Side-chain swaps in an antibody Fv against a DUF1653 protein

The target is a DUF1653 domain-containing protein from the Terrabacteria group: MREIEENKTYRHFKGNVYKVLFIGNDSEKTDENGNPVKVVIYKSNHDGKIWVRPYDNFISKVDKEKYPSAEQEYRFEMVD

The starting Fv, with its heavy (H:) and light (L:) chains each numbered sequentially: VH: QVQLQESGPGLVAPSQSLSITCTVSGFSLTDFSVNWVRQPPGKGLEWLGMIDADGRTNYNSALKSRLSISKDNSKSQVFLKMNSLHTDDTARYYCARDYSASLDYWGQGTTVTVSS VL: DIVLTQSPASLSASVGETVTITCRASGNIEKLLAWYQQKQGKSPQLLVYYASKLADGVPSRFSGSGSGTQYSLKINSLQPDDFGSYYCQHFYNTLTFGGGTKLEIK

Predicted starting complex, target first:
Amino acid sequence: MREIEENKTYRHFKGNVYKVLFIGNDSEKTDENGNPVKVVIYKSNHDGKIWVRPYDNFISKVDKEKYPSAEQEYRFEMVD
Amino acid sequence: QVQLQESGPGLVAPSQSLSITCTVSGFSLTDFSVNWVRQPPGKGLEWLGMIDADGRTNYNSALKSRLSISKDNSKSQVFLKMNSLHTDDTARYYCARDYSASLDYWGQGTTVTVSS
Amino acid sequence: DIVLTQSPASLSASVGETVTITCRASGNIEKLLAWYQQKQGKSPQLLVYYASKLADGVPSRFSGSGSGTQYSLKINSLQPDDFGSYYCQHFYNTLTFGGGTKLEIK
Repeated sequence: MREIEENKTYRHFKGNVYKVLFIGNDSEKTDENGNPVKVVIYKSNHDGKIWVRPYDNFISKVDKEKYPSAEQEYRFEMVD
Repeated sequence: QVQLQESGPGLVAPSQSLSITCTVSGFSLTDFSVNWVRQPPGKGLEWLGMIDADGRTNYNSALKSRLSISKDNSKSQVFLKMNSLHTDDTARYYCARDYSASLDYWGQGTTVTVSS
Repeated sequence: DIVLTQSPASLSASVGETVTITCRASGNIEKLLAWYQQKQGKSPQLLVYYASKLADGVPSRFSGSGSGTQYSLKINSLQPDDFGSYYCQHFYNTLTFGGGTKLEIK
């Protein structure tokens, strides 16, 4: 449903911001339809480290039972 | 109400260590990063470092060898330690909450004087 | 590390005037720039984040703009409460402040 844009800045619900560098494919994992699992490659603003996580997790909502004070609906929201 | 409050020693001798506590309320340290900033009398703002929600730290590269930032999530406290003080370390020390690469709430600051 | 150069260092203006303060970065900071107001003896207060987004409670007569290495803060129709010091700040890999701009009543 949500589309993630490369080279855009996103805020994680814990407040840190990240630049999405690439949308890629996991070389070893497939989804239920046999397609490679998509991943998001992103860089943190505060230390420049590069991270990866599954696309579906990146676009998912905050677990409000675990994080009841979170103000964001989604784990990552575009700042642009 | 988001609030941050610094508590420090006031006067410290050169070569000693500085310890300042930031007590926060209105938000959880498991959800937000906290930064330390100082301001010498009549001068601008200088970032010291930060600790994020997961406990990771980053420091001003010029000061890193003398700085340590830690926290206690259950007490809502963030700690700044600076070793080997010089008179140039005389400043007002602030803690501030980080959100969207900016500092949206600041404490009132605490003045630390390093006497020669 | 990326250095921020603020200009002017000081500025005199009258109530009702419009002023612009600039902040130049030594490298591309990708809009990760904030603006703060600090009144004498007080803590800084966030005005603008991500180059152009207003912090909660900040009057709309404040506006930020810019991209890449060039950024500005515009204050329309100055009020008496707007006089004080202004700082820009980036958080691109490290956090750095500009040198500040003192805005004084003419």

All structures and binding outcomes here are computed predictions, not measurements.

The first variant combines H:M50Q, H:Y99D, L:Y50F and L:N93Y. On the target, whose residues carry no prefix, H:M50 rests against H46, H:Y99 contacts R11 and G15, L:Y50 contacts T9, V79 and D80, and L:N93 pairs backbones with N45. The model expects binding to fall sharply. No reliable pose emerges to explain why, and the starting design remains the baseline.

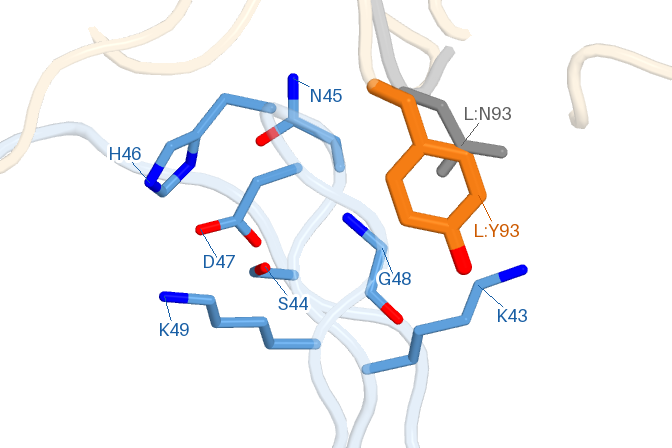
L:N93Y overlaid on the starting pose near target K43 to K49, with the old side chain gray, the new one orange and the target blue. Only one of the repeated predictions is pictured each time, with dashes for its possible hydrogen bonds; a bond that most other predictions lack is treated as absent in the text.

L:K53L replaces a lysine that lies against target V79 and hydrogen-bonds to its backbone. The predicted consequence is preserved binding. Leucine only grazes V79 and D80, which suggests that the lysine's contacts contribute little. The baseline stays.

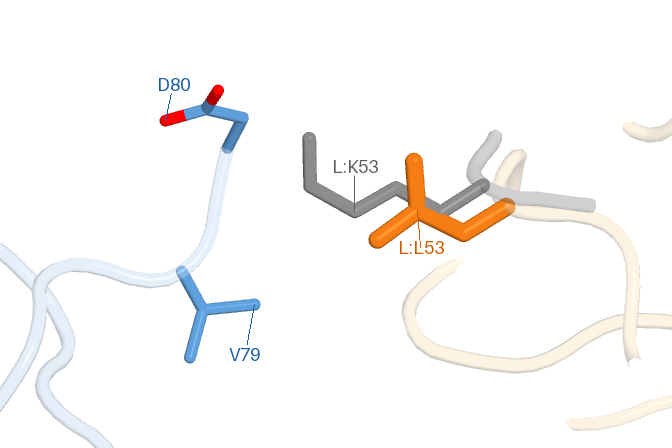
L:K53L with target V79 and D80.

L:Y50F, now alone, removes a hydroxyl from a residue that hydrogen-bonds to target T9 and D80. This variant shows a computed gain in affinity and becomes the baseline. The ring still covers T9, V79 and D80, so packing probably matters more here than those bonds. Elsewhere, the H:T30 backbone gains a bond to K14, while H:D31 loses one to S69.

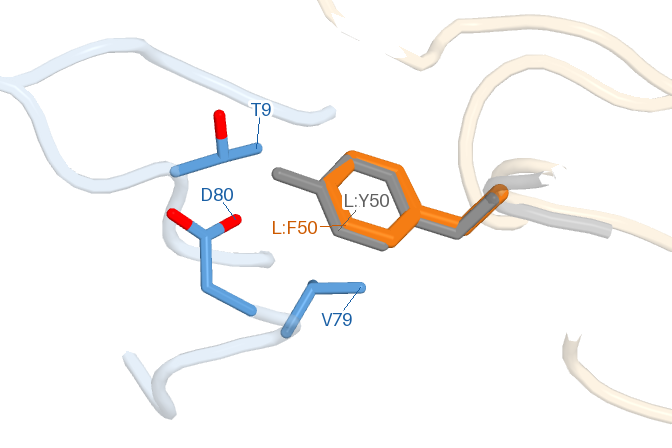
L:Y50F with target T9, V79 and D80.

H:F32W enlarges a ring that rests on target K14. The predicted call is no difference. Tryptophan only brushes K14 and E71, apparently adding no useful packing, and is not kept.

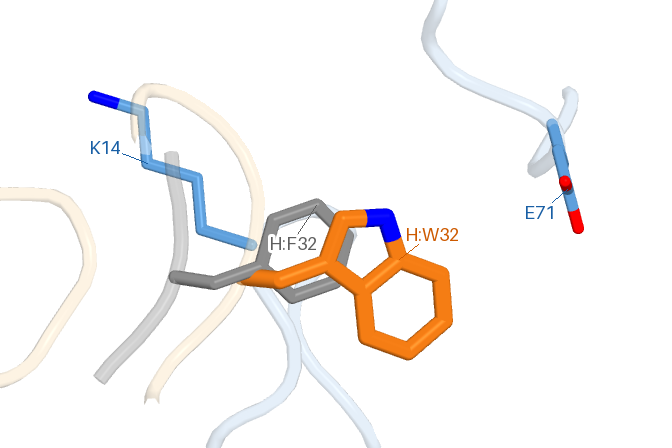
H:F32W with target K14 and E71.

L:F91N replaces a residue whose ring meets target H46 and whose backbone bonds to N45. The swap neither helps nor hurts modelled binding. Asparagine gives up those contacts, but it and H:D98 now hydrogen-bond to H46, which may compensate. The baseline keeps phenylalanine.

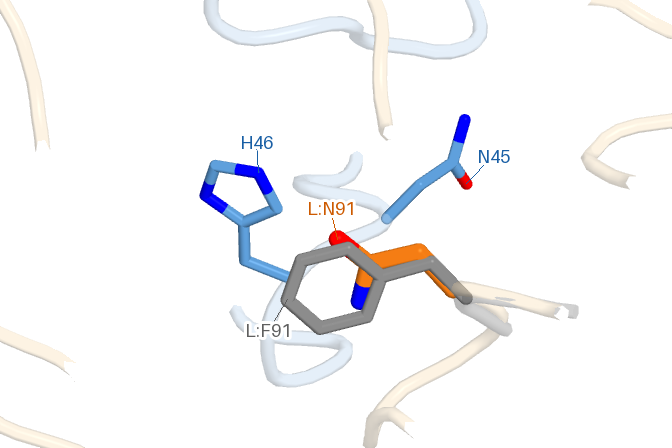
L:F91N with target N45 and H46.

H:D98E lengthens an acidic side chain that scarcely reaches target N16. The model expects binding to rise. Glutamate lies against H46 and hydrogen-bonds to it, probably because the extra methylene brings the carboxylate within easy reach of the imidazole. The swap joins the baseline.

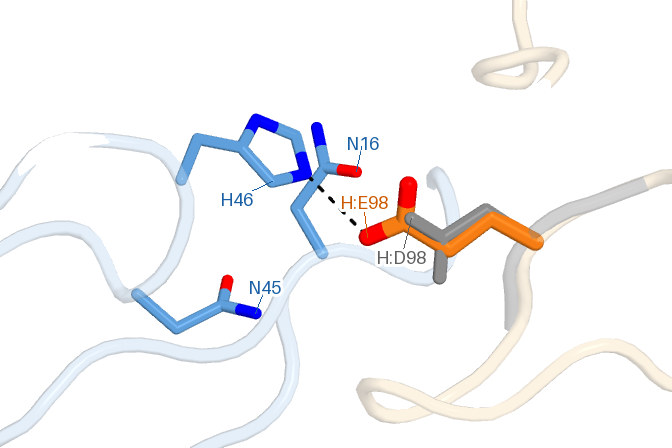
H:D98E with target N16, N45 and H46.

L:N93L alters a residue that pairs backbones with target N45, touches D47 and hydrogen-bonds to the G48 backbone. The predicted consequence is weakened binding, so asparagine stays. Leucine retains the N45 and D47 contacts, but its side chain cannot bond to G48. That is a likely cost, as is the lost bond from L:Y92 to K43.

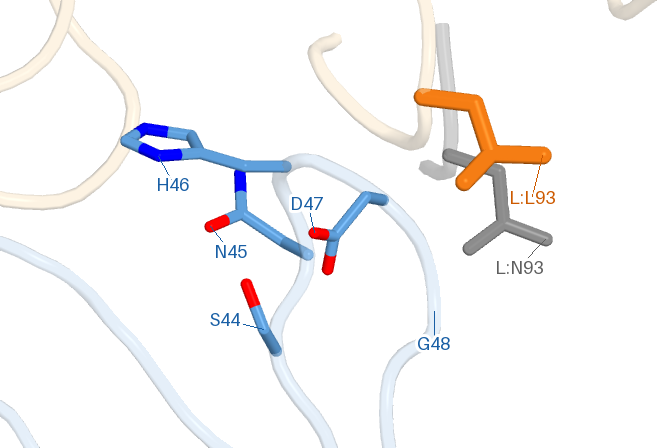
L:N93L with target S44 to G48.

L:L32Y puts a larger ring where leucine lightly touches target T9, V17 and N45. The variant shows a large computed loss in affinity and is dropped. Tyrosine sits more closely against the same residues, but L:E30 loses its packing with K19, and L:N93 with D47. The added bulk may displace its neighbours.

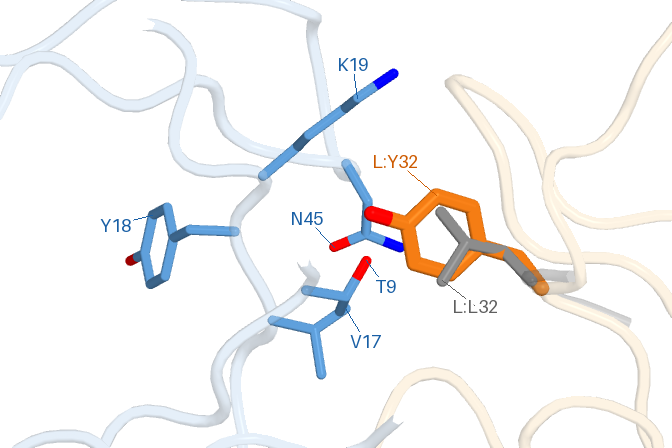
L:L32Y with target T9, V17, Y18, K19 and N45.

Next come H:S33G, H:Y99D, H:S100R and L:E30P. In the baseline, H:S33 bonds to target N16, H:Y99 and H:S100 bond to R11, and L:E30 forms a salt bridge with K19. The predicted call is far worse, and none is kept. H:D99 makes a salt bridge with R11, but H:R100 brings a positive charge beside that same arginine, and the N16 and K19 links vanish. Repulsion and lost polar contacts may both contribute.

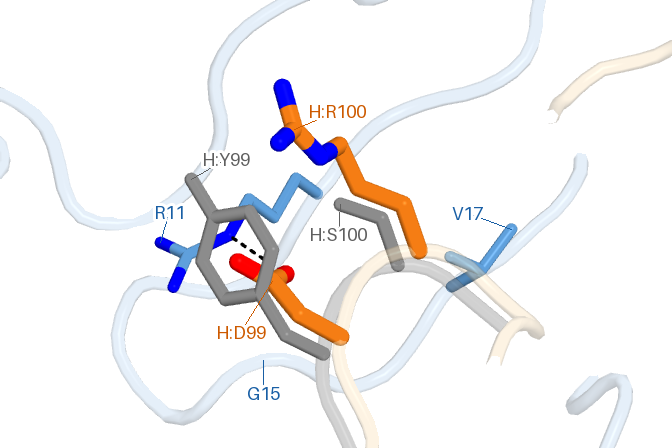
H:S100R and H:Y99D with target R11, G15 and V17.

Another variant carries H:D31N, H:D52N, L:E30Q and L:F91R. H:D31 skims target K14, Y67 and S69, H:D52 skims H46, L:E30 pairs with K19, and L:F91 contacts N45 and H46. The set badly hurts modelled binding and is discarded. The new asparagines bond to S69 and H46, but the K19 salt bridge and the L:F91 bond to N45 disappear, and H:E98 lets go of H46. These losses seem to outweigh the gains.

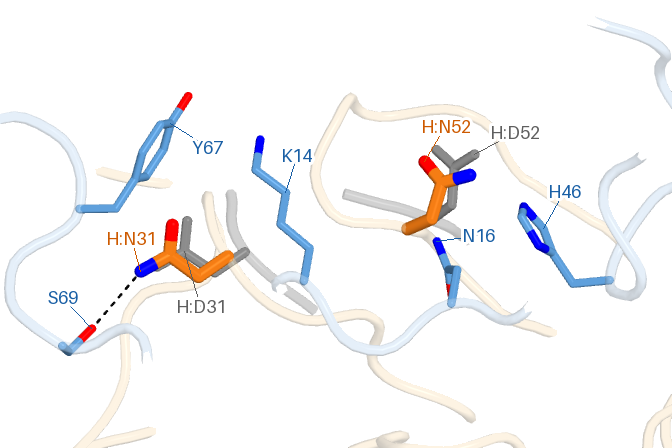
H:D31N and H:D52N with target K14, N16, H46, Y67 and S69.

H:F32W returns on the present baseline, where phenylalanine only grazes target K14. The model expects binding to hold. Tryptophan makes marginal contact with K14 and G15, probably too little to matter, and the baseline is unchanged.

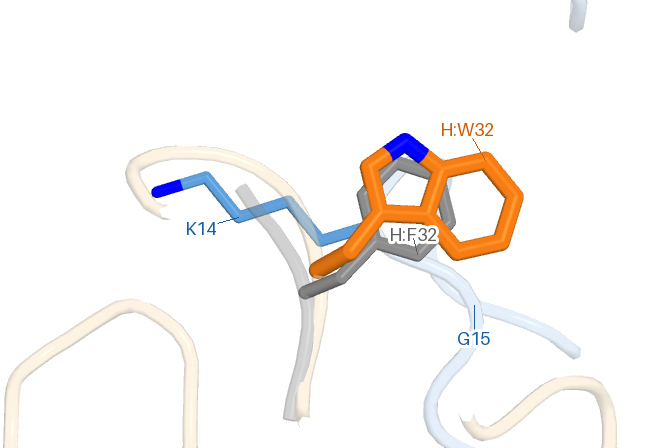
H:F32W with target K14 and G15.

H:F32L, H:N58S, L:F50Y and L:N93Y are tried together. H:F32 grazes target K14, H:N58 bonds to the H46 backbone, L:F50 covers T9, V79 and D80, and L:N93 holds N45, D47 and G48. The predicted consequence is weakened binding, so the baseline stands. H:L32 and L:Y93 add packing, but the bonds to the H46 and G48 backbones are lost. Packing may be a poor substitute for polar contacts along this target loop.

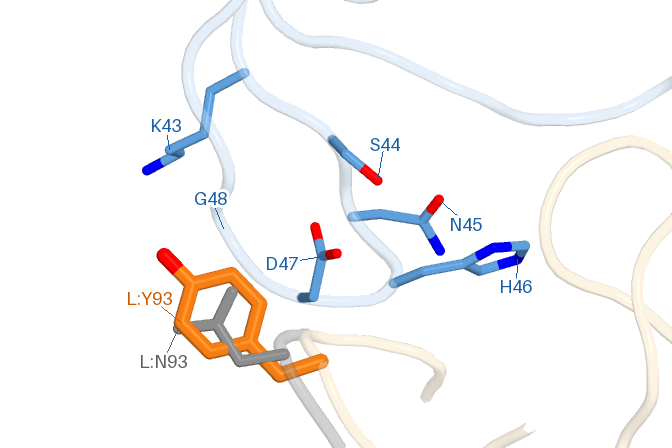
L:N93Y with target K43 to G48.

H:T30I, H:Y99N, L:K53M and L:Y92E change residues that hydrogen-bond to target K14, R11, V79 and K43, respectively. The variant shows a large computed loss in affinity and is set aside. H:N99 still bonds to R11 but has no ring to lay against it, H:I30 and L:M53 make no lasting contact, and L:E92 hardly reaches K43. The cost is plausibly cumulative.

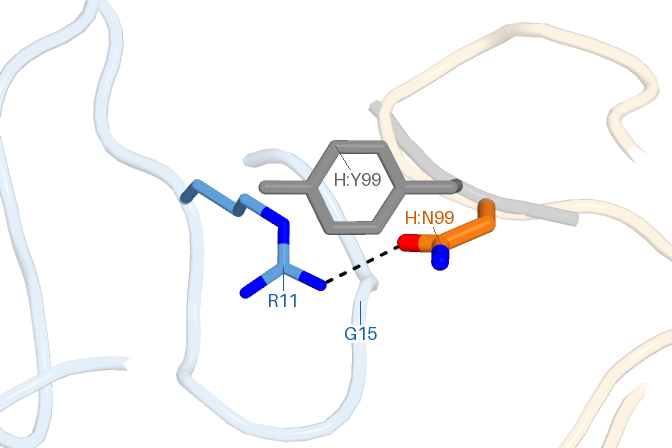
H:Y99N with target R11 and G15.

H:N58M, H:Y99F, L:Y92H and L:N93T replace side chains that hydrogen-bond to target H46, R11, K43 and G48, respectively. The combination hurts modelled binding and is not kept. H:M58 and H:F99 lie against H46 and R11, and L:T93 keeps the backbone pairing with N45. The side-chain bonds are all gone, however, which may explain the decline.

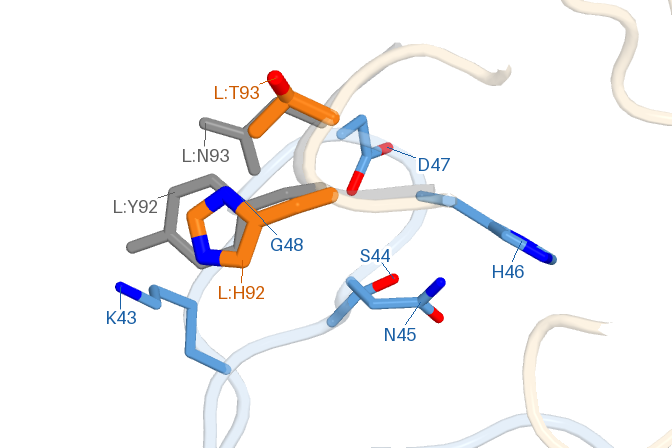
L:N93T and L:Y92H with target K43 to G48.

L:F91N is tried again, now with H:E98 present, removing the ring that meets target H46. The predicted call is far worse, and phenylalanine stays. Asparagine keeps the backbone bond to N45 but this time makes no bond to H46. Perhaps glutamate has claimed the histidine, leaving nothing to offset the lost ring. A swap that is neutral in one background can be costly in another.

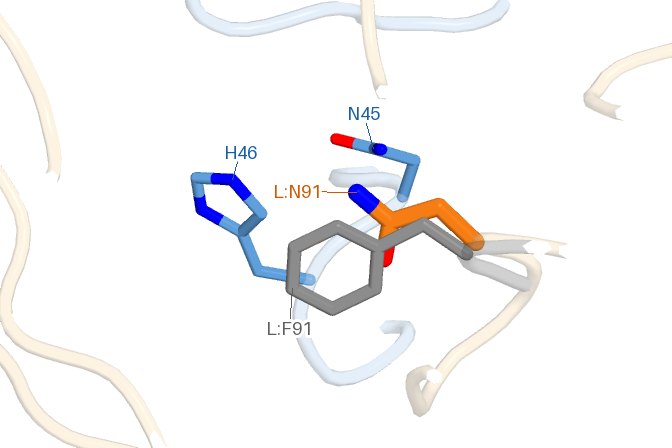
L:F91N with target N45 and H46.

The next variant joins H:F32W, H:D54E, H:N58Q and H:Y99W. Beforehand, H:F32 grazes target K14, H:D54 has no stable partner, H:N58 bonds to the H46 backbone, and H:Y99 both rests on and bonds to R11. The model expects binding to rise, and this becomes the baseline. H:W32 settles against K14, G15 and E71, H:E54 forms a salt bridge with K14, H:Q58 keeps its bond while adding packing on H46, and H:W99 lies against R11. Greater reach probably helps, but no single swap can be credited, and H:F32W alone makes no predicted difference.

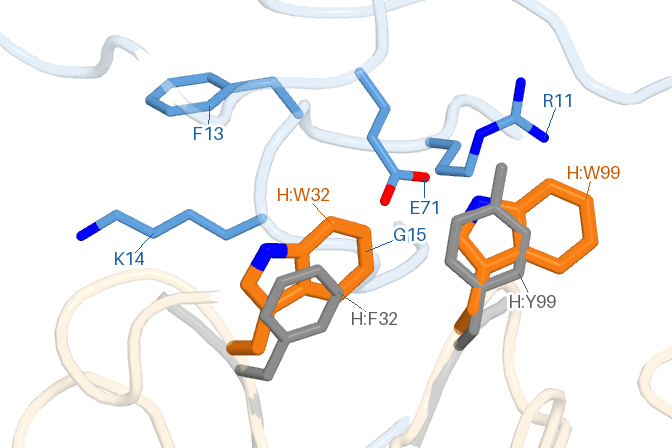
H:F32W and H:Y99W with target R11, F13, K14, G15 and E71.

H:S100N, L:F50Q, L:F91I and L:N93R follow. H:S100 bonds to target R11 and G15, L:F50 covers T9, V79 and D80, and L:F91 and L:N93 between them hold N45, H46 and G48. The predicted consequence is greatly weakened binding, and the baseline stands. The Fv cannot be placed reliably, so contacts offer no explanation.

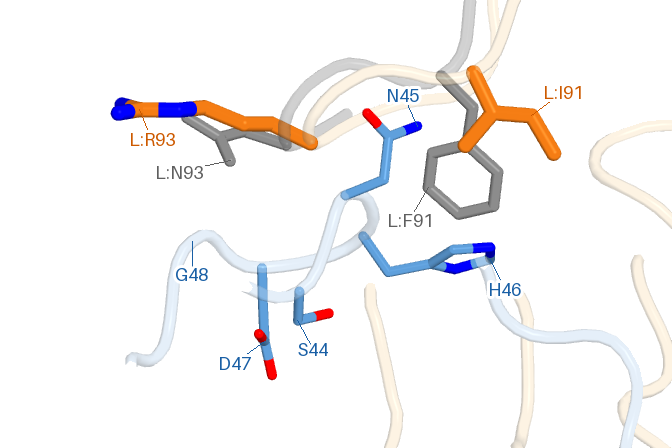
L:N93R and L:F91I with target S44 to G48.

The best design carries L:Y50F, H:D98E, H:F32W, H:D54E, H:N58Q and H:Y99W. Its interface is modelled with confidence, and it is predicted to bind far better than the start.

Its sequence is: VH: QVQLQESGPGLVAPSQSLSITCTVSGFSLTDWSVNWVRQPPGKGLEWLGMIDAEGRTQYNSALKSRLSISKDNSKSQVFLKMNSLHTDDTARYYCAREWSASLDYWGQGTTVTVSS VL: DIVLTQSPASLSASVGETVTITCRASGNIEKLLAWYQQKQGKSPQLLVYFASKLADGVPSRFSGSGSGTQYSLKINSLQPDDFGSYYCQHFYNTLTFGGGTKLEIK

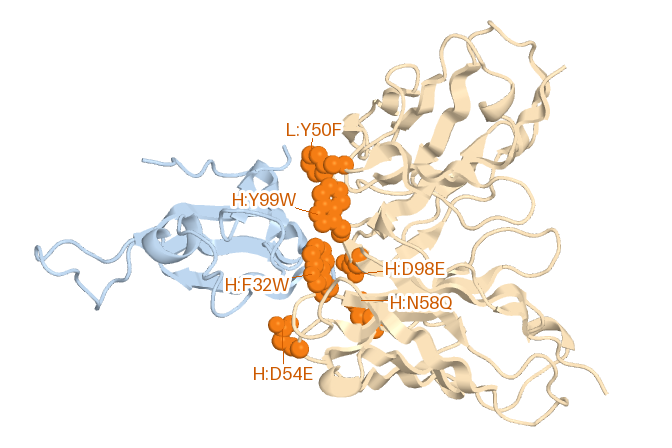
The final complex, with the target pale blue, the binder pale orange and the changed side chains as orange spheres.

The predictions favor a binder that surrounds target H46 and hydrogen-bonds along its loop, using glutamate at H:98, an amide at H:58, phenylalanine at L:91 and asparagine at L:93. Around target R11, K14 and G15, they favor an aromatic ring at H:99, a small serine at H:100 and, as part of a combined change, tryptophan at H:32 with glutamate at H:54. Phenylalanine at L:50 suits the patch formed by T9, V79 and D80, and an acid at L:30 complements K19 and K43.

They disfavor a bulky ring at L:32, leucine at L:93 and asparagine at L:91 once H:E98 is present. On the weaker evidence of combined swaps, they also disfavor positive charge beside R11, loss of the acid facing K19, and giving up several hydrogen bonds at once in exchange for packing.